Interviewer: What is the target?

Designer: A DinB family protein from Bacteroidota, possibly just one domain of it.

Interviewer: And the site?

Designer: A mostly helical surface where aromatic and aliphatic side chains lie among acidic ones. All structures and binding changes here are computed predictions, not experimental observations.

Interviewer: The target sequence is: MLKEISKKQLTELKKILDQVKDSDYSKTIDVLENGTLGRHVRHILEFYECLFISNEGDTICYDDRKRNLLLEGNVRFACDYIDEISDQIDKIEINKRLLLKSKYEGSEVIMETSLFREITYNIEHTVHHLAIIRIAISSELKYIDLSQTFGFADSTVQFLKSQTVSV

The starting design, an 86-residue minibinder, is: QQQEQLRRRSEAARRKLMRLKFEFKKKLAANPGNEELYEEMQEYFSELYEGFSFRNIEELDPEALEEALEEGIEFMEELLERLRRQ

Predicted structure:
Amino acid sequence: MLKEISKKQLTELKKILDQVKDSDYSKTIDVLENGTLGRHVRHILEFYECLFISNEGDTICYDDRKRNLLLEGNVRFACDYIDEISDQIDKIEINKRLLLKSKYEGSEVIMETSLFREITYNIEHTVHHLAIIRIAISSELKYIDLSQTFGFADSTVQFLKSQTVSV
Amino acid sequence: QQQEQLRRRSEAARRKLMRLKFEFKKKLAANPGNEELYEEMQEYFSELYEGFSFRNIEELDPEALEEALEEGIEFMEELLERLRRQ
């Protein structure tokens, strides 16, 4: 269930990116405070990457992730990266125990977590960025076809479906 | 038909390259001190994706594209082997 939610979010993101003109992926957008689609996509993918790359020693630290400018600047590279992240998610079988290292006020805090808990965090982190991407597209990239549910949490989507009047 | 075959081979090769990239990054995380190898890998991927538009594959030189992808796979397999020997 968590794996399917994660993969669905990434599939919907890829459907958007398949429509994005190469130049618009890195275009500064006013509603994003001069940010770009590419920046938000990079954040989504780098956070997922932390689950699979910093797996050594079973400690995750989102604050230490290496910035990959190609993810931010090249939509086709980002699409190919999505495919690999989805494959990595698909391989998950057990709720592995992990440590999470975070920085607070100049100190490091280490806490216990698990792979499924971090997948849940990444689902919510992704929804945050998808919602921002939806706003940018609706504002300045209207040629992109958005699904009615793009950028909404799964619980919101289920609620909206229960309210839909059929014809 | 030739364009569809080129597209499929390009996609398969790019998937393999991404998989090798992830395996390399996993091994690199376990072997600190190899930042030069990471930079070599990043440069290759940047050159590949800036040099070829994979959206408009019919506009690419098929021989140059296939050569670049095959060389990339060999390059990534060598990077992985260099880490394994450490």

How does the binder fare with M18Q/F54W?

Designer: It is predicted to bind much more weakly. Binder Met18, in helix 1, lies against target Phe77, Asp80, Tyr81 and Glu84, while loop residue Phe54 rests on target Arg76. The variant cannot be placed reliably. Polar glutamine may suit that aromatic patch poorly, or tryptophan may crowd the loop.

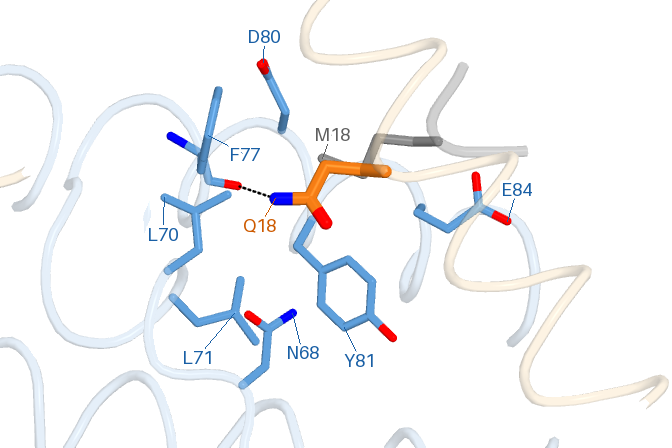
M18Q near target Phe77, Asp80, Tyr81 and Glu84, with the old side chain gray, the new one orange and target residues blue. Here and below, any dashes link polar atoms that lie close in one sampled model; the text follows the consensus of the predictions, so the two can differ.

Interviewer: What about E35V/Y38I, in helix 2?

Designer: Weaker binding is predicted. Binder Glu35 forms a salt bridge with target Lys66, and Tyr38 leans against the same lysine. Neither replacement keeps a lasting contact, probably because these short, branched side chains lack the charge and reach.

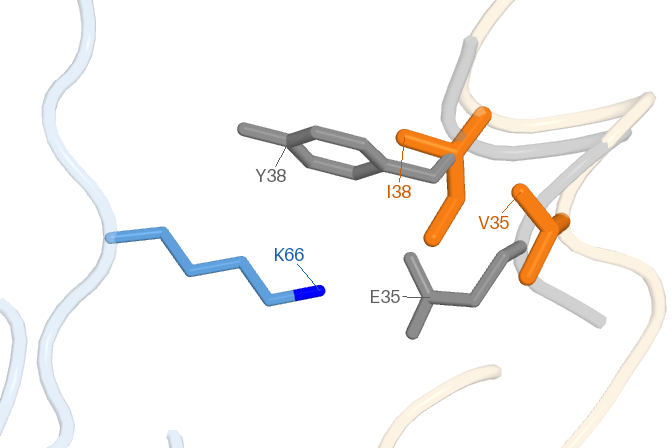
E35V and Y38I beside target Lys66.

Interviewer: And K26Y/R55E?

Designer: The model has it binding far more weakly, with no dependable placement. Binder Lys26 touches target Ile53 and hydrogen-bonds to Gln88. Binder Arg55, in the loop, hydrogen-bonds to the backbone of target Val20 and pairs with Asp22. Glutamate could repel that aspartate, though the tyrosine may also contribute.

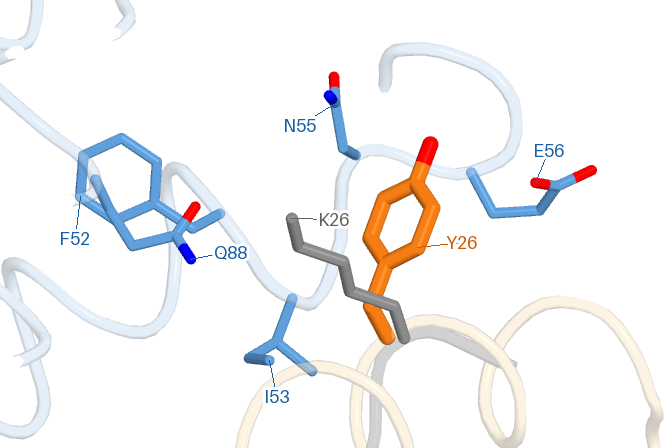
K26Y overlaid on the parent's pose, near target Ile53, Asn55 and Gln88.

Interviewer: What does Q1S/F22W do?

Designer: It is predicted to bind more tightly and becomes the parent sequence. Binder Phe22 sits among target Glu49, Ile53, Tyr81, Glu84, Ile85 and Gln88. Tryptophan trades Ile53 for Phe52 and keeps the rest, so its larger ring plausibly fills the space better. Position 1 stays off the target, though the mutations are not tested separately.

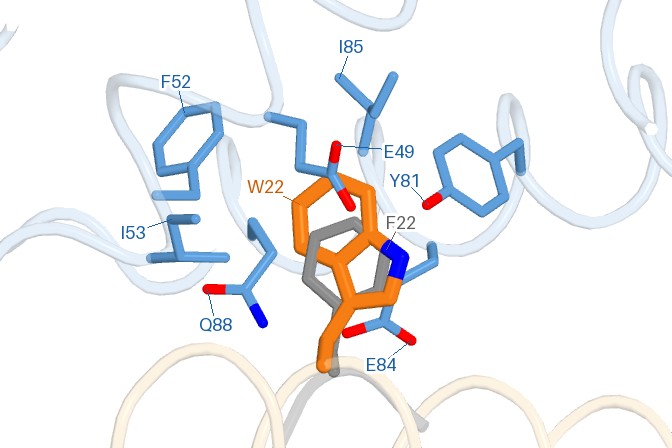
F22W among target Glu49, Phe52, Ile53, Tyr81, Glu84, Ile85 and Gln88.

Interviewer: How does R15P/K25R compare with that parent?

Designer: It is expected to bind more weakly. In the parent, binder Arg15 forms salt bridges with target Asp83 and Asp87. Proline loses them and may distort helix 1. Binder Arg25 preserves the lysine's pairing with target Glu49 and contact with Ile53, and also reaches Lys66, so proline is the likelier cause.

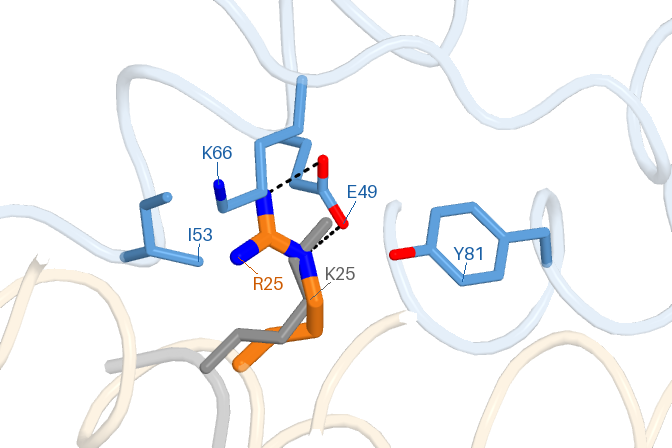
K25R near target Glu49, Ile53, Lys66 and Tyr81.

Interviewer: And W22N/K26V?

Designer: Predicted binding is much weaker, and the model finds no trustworthy arrangement. Small, polar asparagine probably cannot fill the space that binder Trp22 occupies by target Phe52, Tyr81 and Ile85. Valine also shortens binder position 26, where lysine now touches target Ile53 and Asn55.

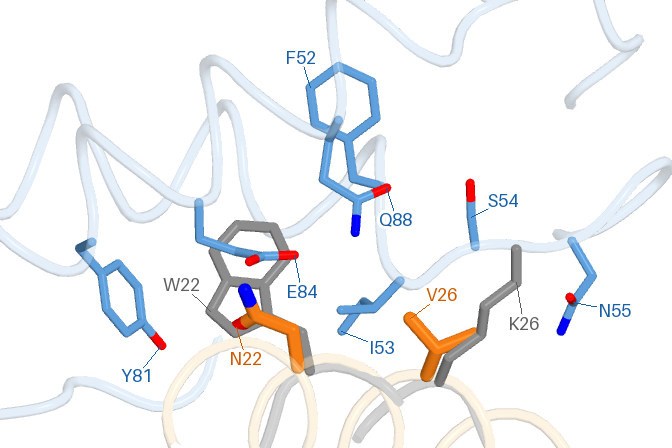
W22N and K26V overlaid on the parent's pose, near target Phe52, Ile53, Asn55 and Tyr81.

Interviewer: What happens with E35R/R55I?

Designer: This variant is modelled to bind far more weakly, and its position is uncertain. Arginine at binder position 35 would face target Lys66 with a like charge. Isoleucine at 55 can offer neither a salt bridge to target Asp22 nor a side-chain hydrogen bond to Val20. Either could matter.

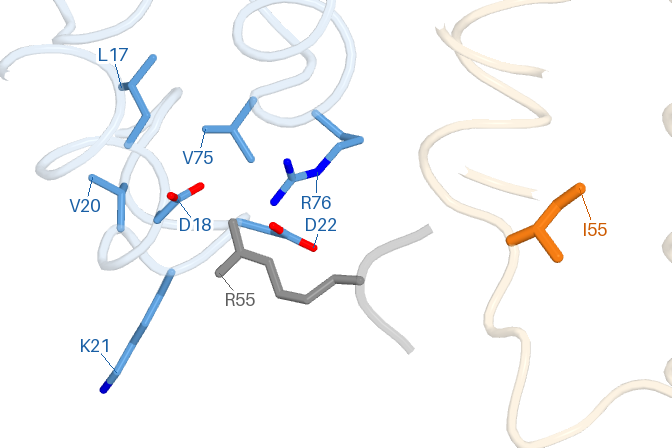
R55I overlaid on the parent's pose, near target Val20, Asp22 and Arg76.

Interviewer: How about R15Q/R55K?

Designer: The prediction is weaker binding. Binder Gln15 loses the arginine's links to target Asp83 and Asp87. Lys55, although still positive, gives up target Val20 and Asp22 and sits near the like-charged Lys14. The binder shifts, pulling its Met18 off target Phe77, Asp80 and Tyr81. Charge alone may not replace arginine's broad hydrogen-bonding group.

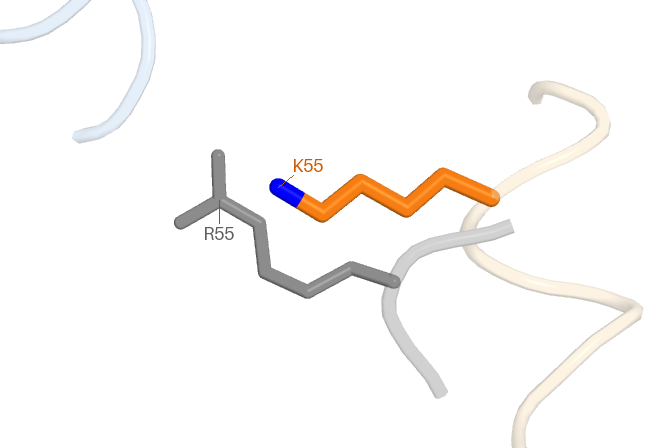
R55K with the old binder overlaid on the new pose and no target residue close enough to draw.

Interviewer: What comes of K26R/E35Y?

Designer: It is predicted to bind much more weakly, without a reliable placement. Arginine keeps the charge at binder position 26 but is bulkier beside target Ile53 and Asn55. Tyrosine at 35 cannot form the salt bridge to target Lys66. Their effects cannot be separated.

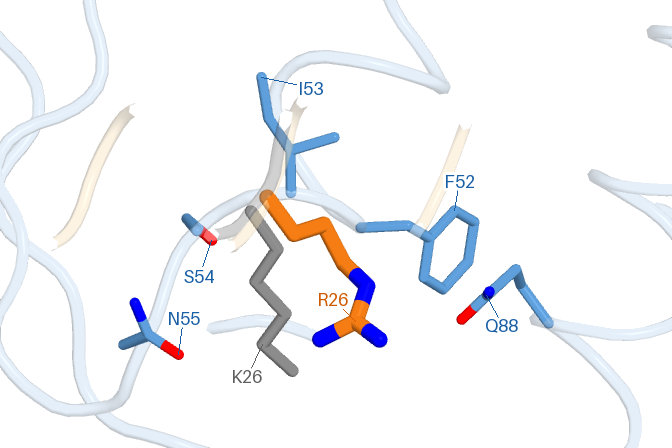
K26R overlaid on the parent's pose, near target Ile53, Asn55 and Gln88.

Interviewer: And Q2T/S46T?

Designer: Tighter binding is predicted, so this becomes the parent sequence. Binder position 2 stays clear of the target, and Thr46 in helix 2 only grazes target Leu70, as serine does. Its extra methyl group might suit the leucine, but the contacts do not explain the gain.

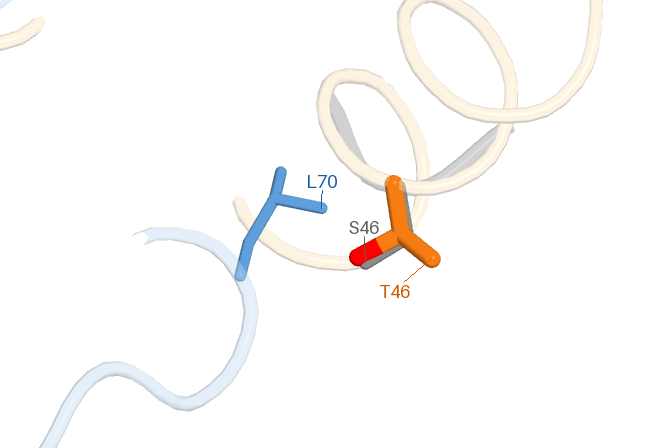
S46T beside target Leu70.

Interviewer: What does R15K/R19K do in the next step?

Designer: Binding is expected to be far weaker. Binder Lys19 gains salt bridges to target Glu84 and Asp87, where arginine only brushes Glu84. But Lys15 loses the arginine's salt bridges and merely skims target Asp83, and binder Lys21 loses its hydrogen bond to target Tyr81. The new pairings apparently do not compensate.

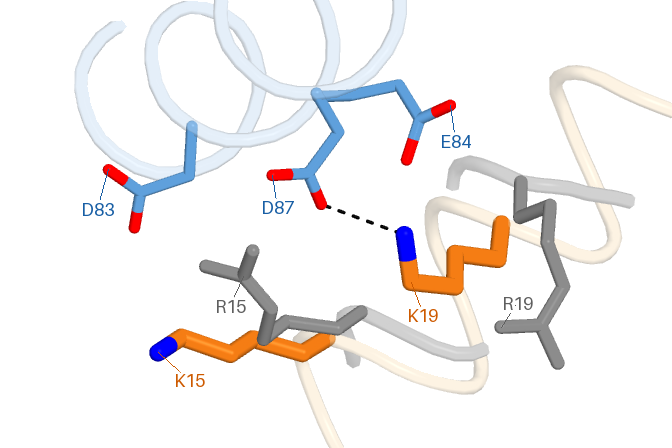
R15K and R19K near target Asp83, Glu84 and Asp87.

Interviewer: And M18L/L65V?

Designer: The model predicts that it binds much more weakly. Binder Leu18 retains target Phe77, Asp80 and Tyr81 but misses Glu84, and binder Lys21 leaves Tyr81. Branched leucine may fit less well than flexible methionine. Position 65, in helix 3, has no lasting target contact either way, but valine could disturb the binder's fold.

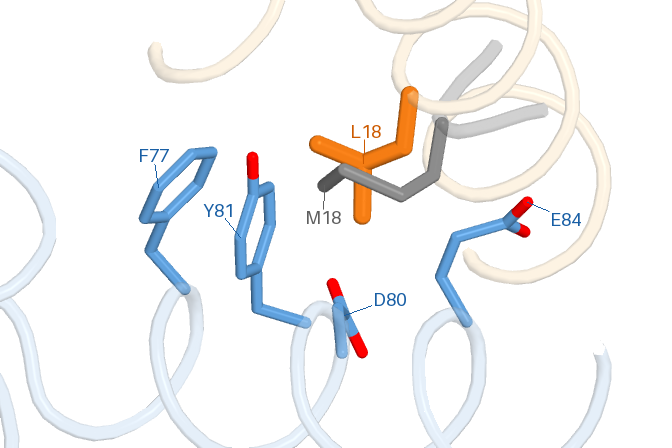
M18L against target Phe77, Asp80, Tyr81 and Glu84.

Interviewer: How does R14M/F54L fare?

Designer: It is predicted to bind more weakly. Neutral methionine gives up binder Arg14's salt bridge to target Asp80, and neighboring Arg15 loses its aspartate partners too. Binder Leu54 scarcely reaches target Arg76, perhaps because it lacks a flat ring to lay against the arginine.

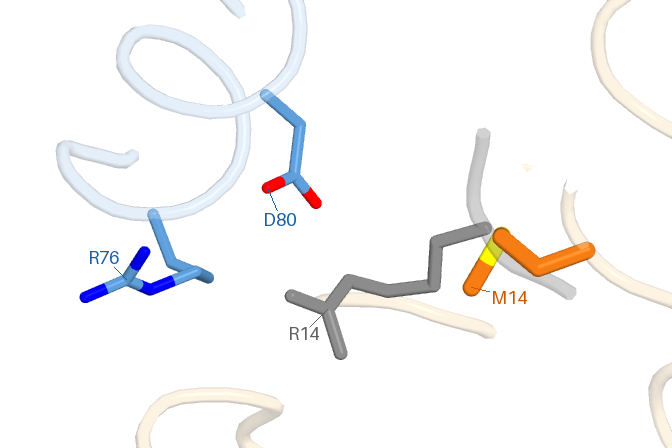
R14M near target Arg76 and Asp80.

Interviewer: And R19Q/F54L?

Designer: Again, predicted binding is weaker. Binder Gln19 has only glancing contact with target Glu84 and Asp87, little changed from arginine. Leu54 once more loosens the contact with target Arg76, and binder Lys21 loses target Tyr81. The shared F54L is a reasonable suspect, though it never appears alone.

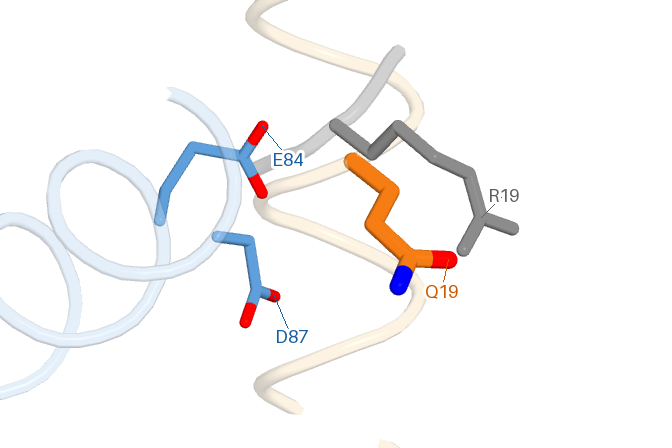
R19Q near target Glu84 and Asp87.

Interviewer: What about R15H/T46E?

Designer: Far weaker binding is predicted. Binder His15 touches target Asp80 and hydrogen-bonds to Asp83, but this shorter, mostly neutral residue loses the salt bridges. Binder Glu46 still only grazes target Leu70, placing a charge by a hydrophobic side chain. Either change could be responsible.

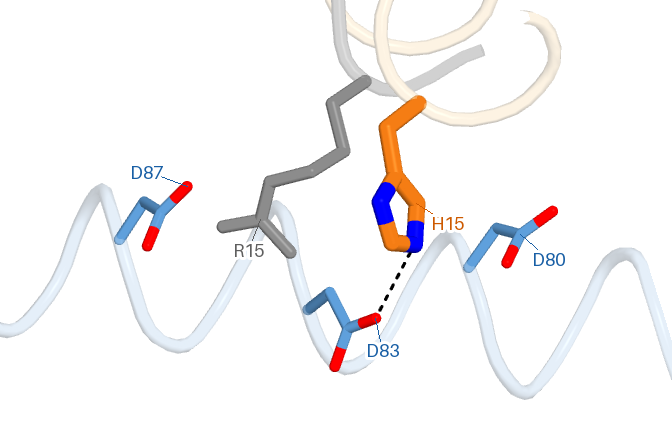
R15H near target Asp80, Asp83 and Asp87.

Interviewer: Which design is best overall?

Designer: The one carrying Q1S/Q2T/F22W/S46T, which is confidently placed and predicted to bind more tightly than the start: STQEQLRRRSEAARRKLMRLKWEFKKKLAANPGNEELYEEMQEYFTELYEGFSFRNIEELDPEALEEALEEGIEFMEELLERLRRQ

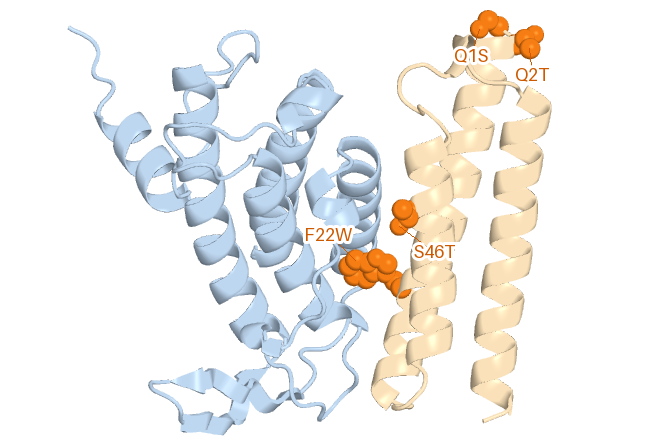
The final complex, with the target pale blue, the binder pale orange and side chains that differ from the start as orange spheres.

Interviewer: So what does this target want from a binder?

Designer: The predictions favor a hydrophobic center: binder Trp22 by target Phe52, Tyr81 and Ile85, and Met18 across Phe77 and Tyr81. Binder Phe45 and Tyr49, never varied, also cover target Phe77, while Phe54 lays its ring against target Arg76.

Around that center they favor matched charges. Binder Arg14 and Arg15 meet target Asp80, Asp83 and Asp87; Lys25 meets target Glu49; Arg55 meets target Asp22; and Glu35, flanked by Tyr38, meets target Lys66. Binder Lys21, Lys26 and Thr46 are also retained.

Since the mutations come in pairs, individual preferences remain inferences. Still, the predictions argue against making the center smaller or more polar, removing or reversing paired charges, and assuming that lysine can replace arginine or leucine can replace methionine.